Q: The target is NMDA receptor-regulated 1-like protein: MAASLPSKEANLFKLIVKSYETKQYKKGLKAADSILKKFPNHGETLSMKGLTLNCMDRKSEAYELVRQGLKNDLKSHVCWHVFGLLYRSDREYREAIKCYRNALKIDPDNIEILRDLSLLQVAY

The starting design is a nanobody: EVQLVESGGGLVQPGRSLTLSCAASGFRSFTLNMGWYRQAPGKQRELVAAIFFGDYLYADSVKGRFTISRDNAKNSIYLQMNSLRPEDTALYYCAAERPFSSIRYWGQGTQVTVSS

Computed backbone of the complex, before any changes:
């Protein structure tokens, strides 16, 4: 059940990703909350919010949001990838690898997920 | 609109070198993950090399022989292929993808043939 976002919210989603990459976590949270105000069950936004919260050391909230995001969008490589990143941050490497593999079943050519998987397989 | 145009393919002898180029338009190359893929006849497409921010990824079969690079001024990426082997023969594609997205753009490909 992947829901497309309207143009405004799609741009806000890109802002969440950019904010995560540049460690501007509060900015990313505001962008995520803006999307969720209108689309409260958007799986990929829930997952990216959880990833951002995890980077802010709010792990319990992060796992709840990422779990809910995946429940809302089981066929999203973004949701699976983010779940793997949470497991990796907790040094749960076997579980992270499983999540990355599920993500690659959905999007086998994804460069970022392939990188993340290969790094764990070499170290693990 | 996003476009990727590959060039630099050709027929070369084993052991020789070749440089592939990928010119990007419609976006700044440093804002997306970019890479080279190849597909030989009868085989599945495989990732050869990728560049993203300050990191690189190479397929095991090309490590030490191939080098990916980016020139932001020319909005391009390159694949330097040294010590070419007949098994490197394939159609080579440039690709760009947005992080955490389903959106990926492909070039039309450039043929590399390594034969005596």
């Amino acid at each position: 059940m992947a829901a497309s976002l309207p143009s405004k919210e799609a741009n806000l989603f890109k802002l969440i990703v950019k904010s995560y990459e540049t460690k501007q976590y509060k900015k990313g949270l505001k962008a995520a909350d803006s999307i969720l105000k209108k689309f409260p069950n958007h799986g990929e936004t829930l997952s990216m919010k959880g990833l951002t919260l995890n980077c802010m050391d709010r792990k319990s909230e992060a796992y709840e949001l990422v779990r809910q995001g995946l429940k809302n969008d089981l066929k999203s490589h973004v949701c699976w990838h983010v779940f793997g990143l949470l497991y990796r941050s907790d040094r749960e490497y076997r579980e992270a690898i499983k999540c990355y593999r599920n993500a690659l079943k959905i999007d086998p050519d994804n460069i970022e997920i392939l990188r993340d998987l290969s790094l764990l397989q070499v170290a693990y | 609109e996003v476009q990727l145009v590959e060039s630099g393919g050709g027929l070369v002898q084993p052991g020789r070198s070749l440089t592939l180029s990928c010119a990007a338009s419609g976006f700044r190359s440093f804002t997306l993950n970019m890479g080279w893929y190849r597909q030989a006849p009868g085989k599945q497409r495989e990732l050869v090399a990728a560049i993203f921010f300050g990191d690189y990824l190479y397929a095991d079969s090309v490590k030490g022989r191939f080098t990916i690079s980016r020139d932001n001024a020319k909005n391009s990426i390159y694949l330097q292929m040294n010590s070419l082997r007949p098994e490197d023969t394939a159609l080579y594609y440039c690709a760009a993808e947005r992080p955490f997205s389903s959106i990926r753009y492909w070039g039309q490909g450039t043929q590399v043939t390594v034969s005596s």

How does it sit on the target?

A: All structures and effects here rest on computed predictions of the interface, not on measurements. Numbering is sequential along each chain, with no antibody scheme.

In CDR3, the binder's F100 nestles among the target's helical residues V17, Y20, M48, L51, V78, H81, V82 and L85. In CDR2, A50, F52 and L57 cover the target's I111, L114 and R115, while the binder's D55 forms a salt bridge with R115. The binder's R45 and R104 pair with D109 and D107, respectively, in a target loop.

Q: The first step changes the binder with F52→Q and L57→K. What happens?

A: The pair underperforms in silico, so the starting design remains the parent sequence, on which the next step builds. F52 lies against the target's I111 and R115, and L57 against its L114 and R115. The variant cannot be placed reliably. Losing hydrophobic cover or bringing lysine near R115 could each be responsible.

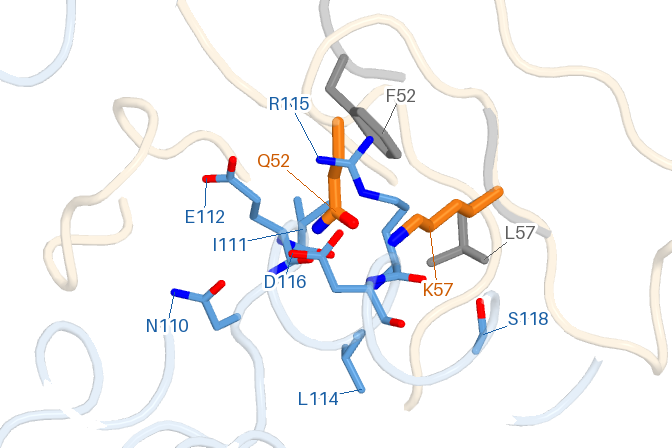
L57→K and F52→Q laid onto the parent's pose near the target's I111, L114 and R115, with old side chains gray, new ones orange and target residues blue. Here and below, any dashes link polar atoms that lie close in one sampled model; the text goes by what most predictions agree on, which may be fewer bonds.

Q: What about R98→D in CDR3?

A: It is predicted to be harmful and is dropped. R98 rests against the target's K14 despite their shared positive charge, so aspartate might look more suitable, yet the variant has no dependable pose. Packing by the long arginine side chain may matter more than the repulsion.

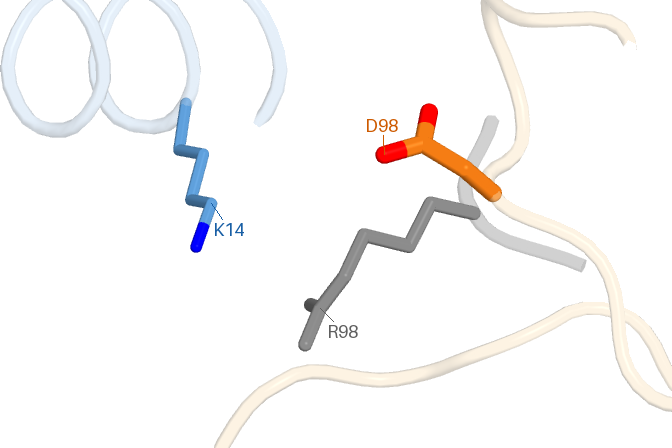
R98→D laid onto the parent's pose beside the target's K14.

Q: And D55→A together with F100→R?

A: The predicted effect is negative, and neither is kept. Alanine cannot form D55's salt bridge with the target's R115, and arginine would bring a charge into the largely hydrophobic pocket around F100. With the new contacts uncertain and the changes made together, neither can be singled out.

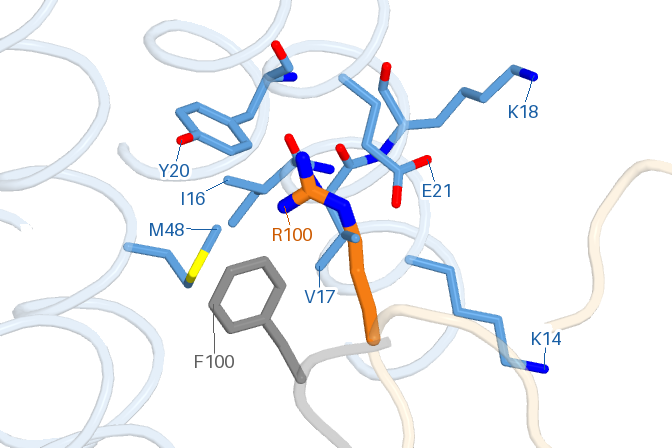
F100→R laid onto the parent's pose near the target's V17, Y20, E21 and M48.

Q: How does F100→W fare on its own?

A: It is expected to reduce affinity, so F100 stays. Phenylalanine fits between the target helices bearing V17, M48 and V82, whereas the tryptophan variant has no trustworthy placement. The larger ring may be too bulky for that pocket.

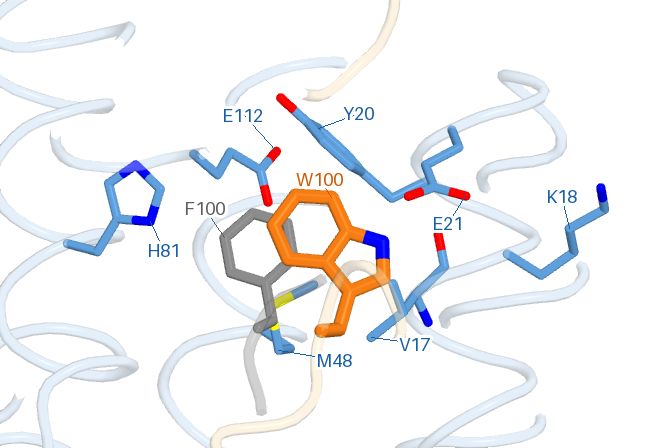
F100→W laid onto the parent's pose among the target's V17, Y20, M48 and H81.

Q: What does E97→I do in CDR3?

A: It is predicted to be harmless but offers no gain, and is not adopted. E97 touches the target's N110 and I111 and hydrogen bonds to the backbone of I111 and E112. Isoleucine keeps only the I111 contact. Elsewhere, the binder's L47 reaches I111 and its D55 loses the salt bridge to R115. Hydrophobic gains may offset polar losses.

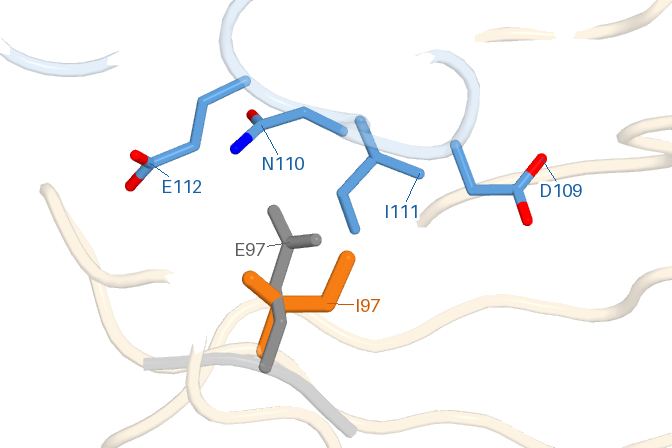
E97→I beside the target's D109, N110, I111 and E112.

Q: And E97→Q?

A: This outperforms the parent sequence in silico and replaces it. Glutamine trades the backbone hydrogen bonds for one to the target's N110, while the target's I111 gains contact with the binder's L47 and loses it with Y37. A neutral amide may suit a spot between the target's acidic D109 and E112. Since isoleucine brings no gain, removing the charge seems insufficient, and polarity or shape probably matters too.

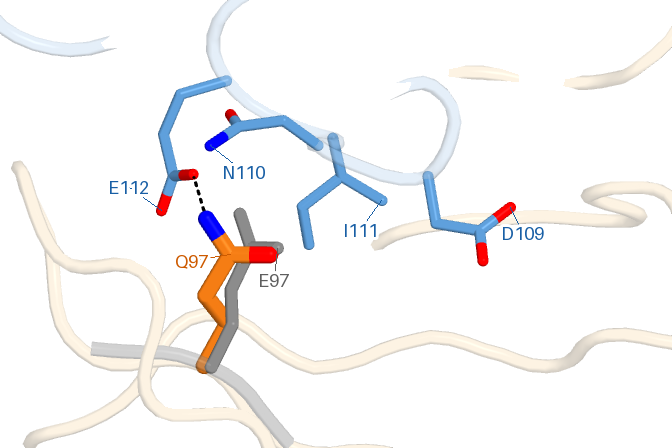
E97→Q beside the target's D109, N110, I111 and E112.

Q: The next step is R104→I, also in CDR3. How does it go?

A: It is predicted to be very harmful and is discarded. R104 forms a salt bridge with the target's D107 and leans on D109. No reliable pose emerges with isoleucine, which suggests that this acidic loop needs a long, positively charged partner.

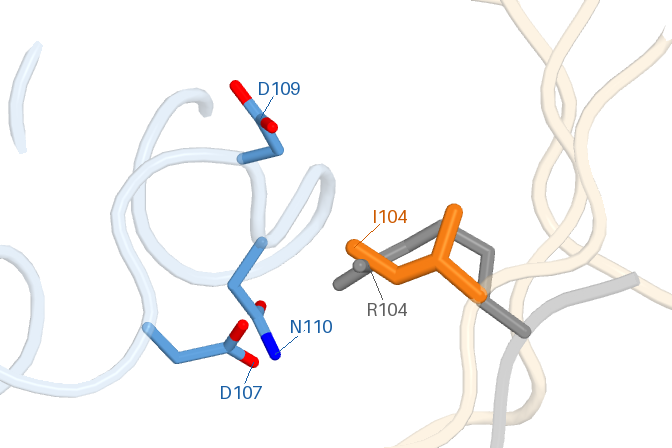
R104→I near the target's D107, D109 and N110.

Q: What about L57→I with Q97→R?

A: Together they underperform in silico, leaving the parent sequence as it is. R97 gains a salt bridge with the target's D107 but lacks glutamine's hydrogen bond to N110. I57 still touches the target's R115 but no longer L114. The binder's P99 and R104 also lose contact with the target's E21 and D109, respectively. The new salt bridge apparently fails to cover these losses, though either change could be at fault.

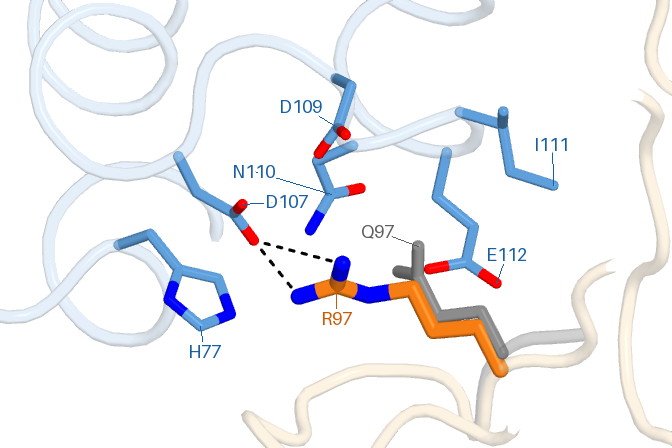
Q97→R near the target's H77, D107, D109 and N110.

Q: And D55→W with S102→Y?

A: The pair is expected to reduce affinity and is set aside. In the parent sequence, D55 only grazes the target's R115, and S102 in CDR3 only brushes its H77. Large aromatic rings might crowd these spots, but the variant's pose is uncertain and such light contacts explain little.

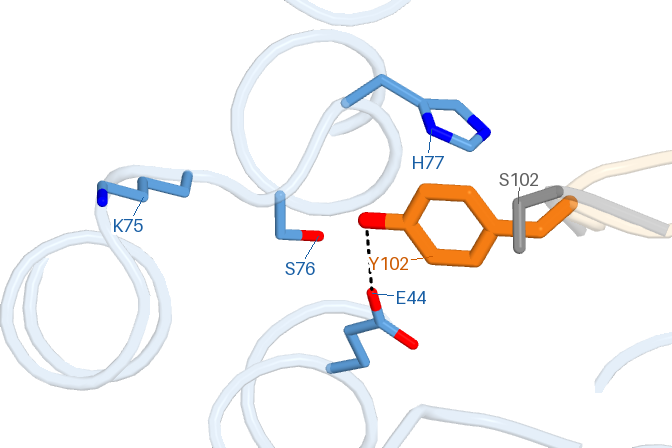
S102→Y near the target's E44, K75, S76 and H77.

Q: What follows from F100→N and S101→Q?

A: The predicted effect is strongly negative, so both are rejected. F100 fills the hydrophobic pocket, and the backbone of S101 hydrogen bonds to the target's H77. The variant cannot be positioned with confidence. A small, polar asparagine would plausibly leave the pocket poorly filled, although S101→Q may contribute.

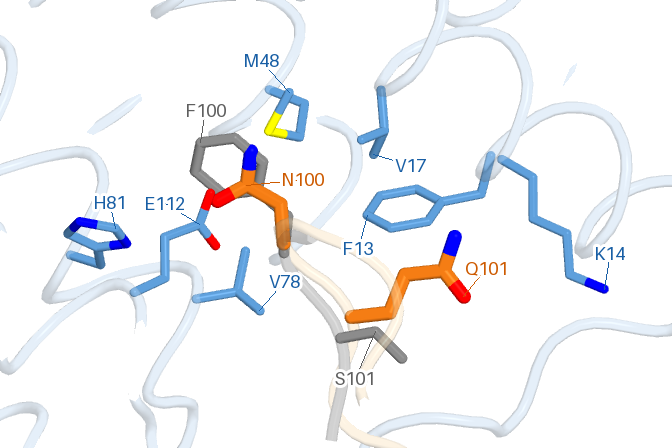
F100→N and S101→Q among the target's V17, M48, V78 and H81.

Q: How about N33→D in CDR1?

A: It is expected to reduce affinity sharply, and N33 stays. Asparagine touches the target's I111 and hydrogen bonds to E112. The new contacts are unresolved, but aspartate would replace a hydrogen bond donor with a negative charge beside that glutamate, making repulsion a likely cause.

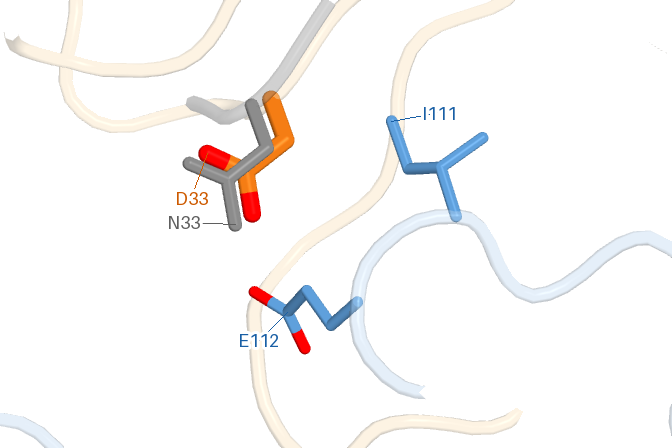
N33→D beside the target's I111 and E112.

Q: And R28→A, in the same loop?

A: It is predicted to be helpful and joins the parent sequence. Neither arginine nor alanine touches the target consistently, so the contacts do not explain the gain.

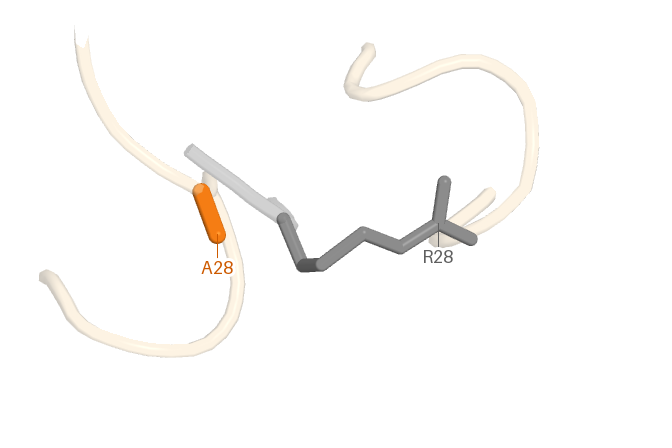
R28→A, with no target residue near enough to draw.

Q: What does F53→K do in CDR2?

A: Its predicted effect is positive, and it is carried forward. Although F53 touches the target's E21 in the starting design, it has no lasting contact in the current parent sequence, and lysine makes none either. The binder's F52 loses contact with the target's E112, and Q97 loses its hydrogen bond to N110. None of this accounts for the improvement.

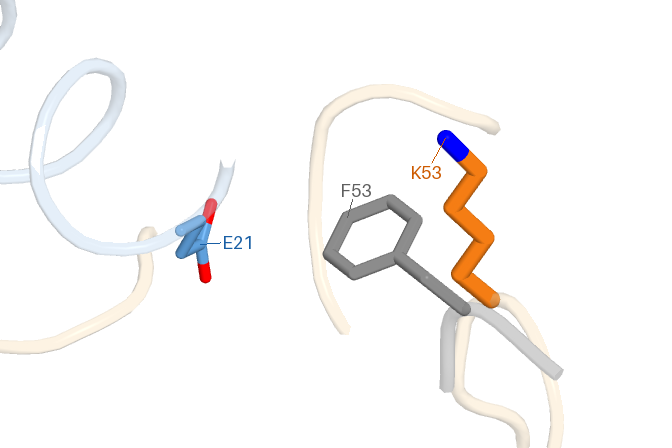
F53→K with the target's E21.

Q: Next door, what about F52→E?

A: It underperforms in silico and is not kept. Glutamate still touches the target's R115 and adds a backbone hydrogen bond to it, but gives up I111 and sits near the negative E112. The binder's R104 gains a hydrogen bond to the target's D109 backbone, while L47 and R98 lose the target's I111 and K14, respectively. Repulsion and poorer cover of I111 probably outweigh the added bonds.

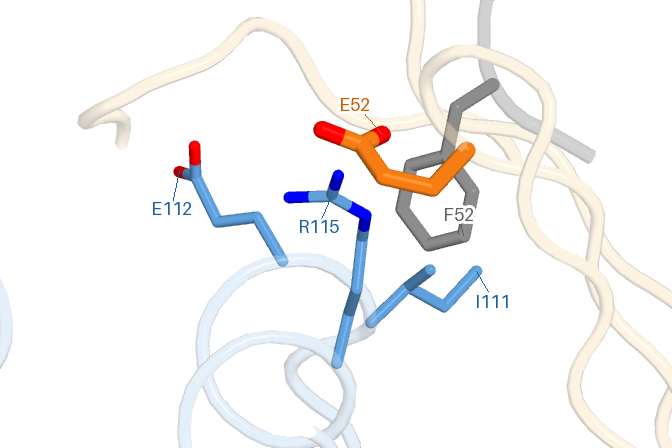
F52→E beside the target's I111, E112 and R115.

Q: And S29→V with F52→L?

A: The pair is expected to enhance affinity, and both enter the parent sequence. Leucine keeps phenylalanine's contacts with the target's I111 and R115 and adds E112. The binder's Q97 again touches and hydrogen bonds to the target's N110, and also bonds to the I111 backbone. Position 29 in CDR1 makes no persistent contact before or after. Leucine's fit is a plausible explanation, but valine's share cannot be separated.

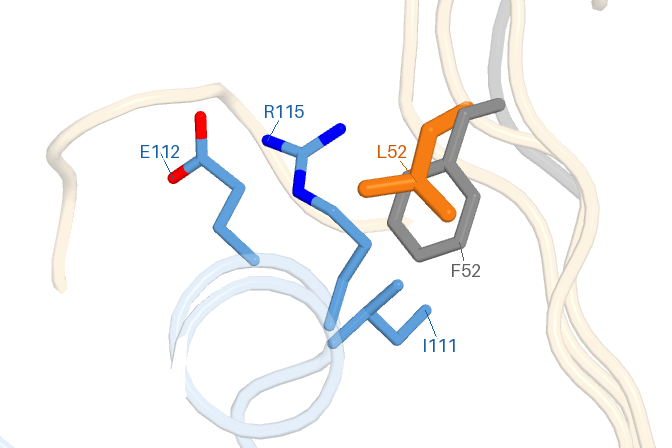
F52→L beside the target's I111, E112 and R115.

Q: What happens with D55→Y?

A: It is predicted to be harmful, so D55 stays. In this parent sequence, aspartate lies against the target's R115 and forms a salt bridge with it. Tyrosine touches R115 and the target's L119 but cannot pair charges. The binder's L57 gains contact with the target's I111, while Q97 loses its hold on N110 and the I111 backbone. The added packing seems not to repay the lost polar interactions.

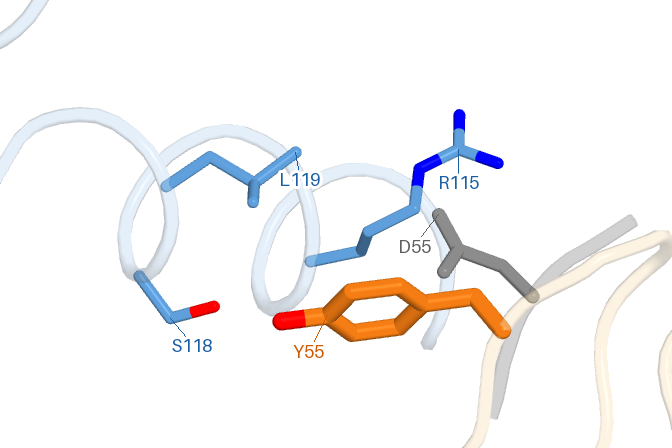
D55→Y near the target's R115, S118 and L119.

Q: Which design ranks best overall?

A: The one carrying R28→A, S29→V, F52→L, F53→K and E97→Q. It far outperforms the starting design in silico, and its interface is predicted with confidence.

Its sequence is: EVQLVESGGGLVQPGRSLTLSCAASGFAVFTLNMGWYRQAPGKQRELVAAILKGDYLYADSVKGRFTISRDNAKNSIYLQMNSLRPEDTALYYCAAQRPFSSIRYWGQGTQVTVSS

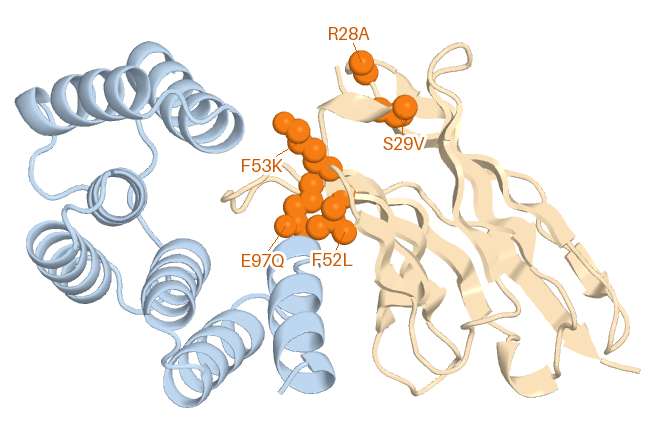
The whole final complex, with the target pale blue, the binder pale orange and side chains that differ from the start as orange spheres.

Q: What does this target want from a binder?

A: The predictions favor phenylalanine at binder position 100, in the pocket between the target's helices, where even tryptophan does worse. They favor positive charge facing the target's D107 and D109, supplied by the binder's R104 and the untested R45. Over the target's I111, L114 and R115, they favor hydrophobic side chains at binder positions 52 and 57, both leucine in the best design, with D55 available to pair with R115. Near the target's N110 and E112, they favor the binder's neutral amides, N33 and Q97. Alanine at 28 and lysine at 53 are also preferred, for reasons the contacts do not reveal.

The predictions argue against acidic residues at binder positions 33 and 52, near the target's E112, and against isoleucine at 104 or a bulky aromatic at 55. They also disfavor aspartate in place of the binder's R98, however inviting the target's nearby K14 makes it look.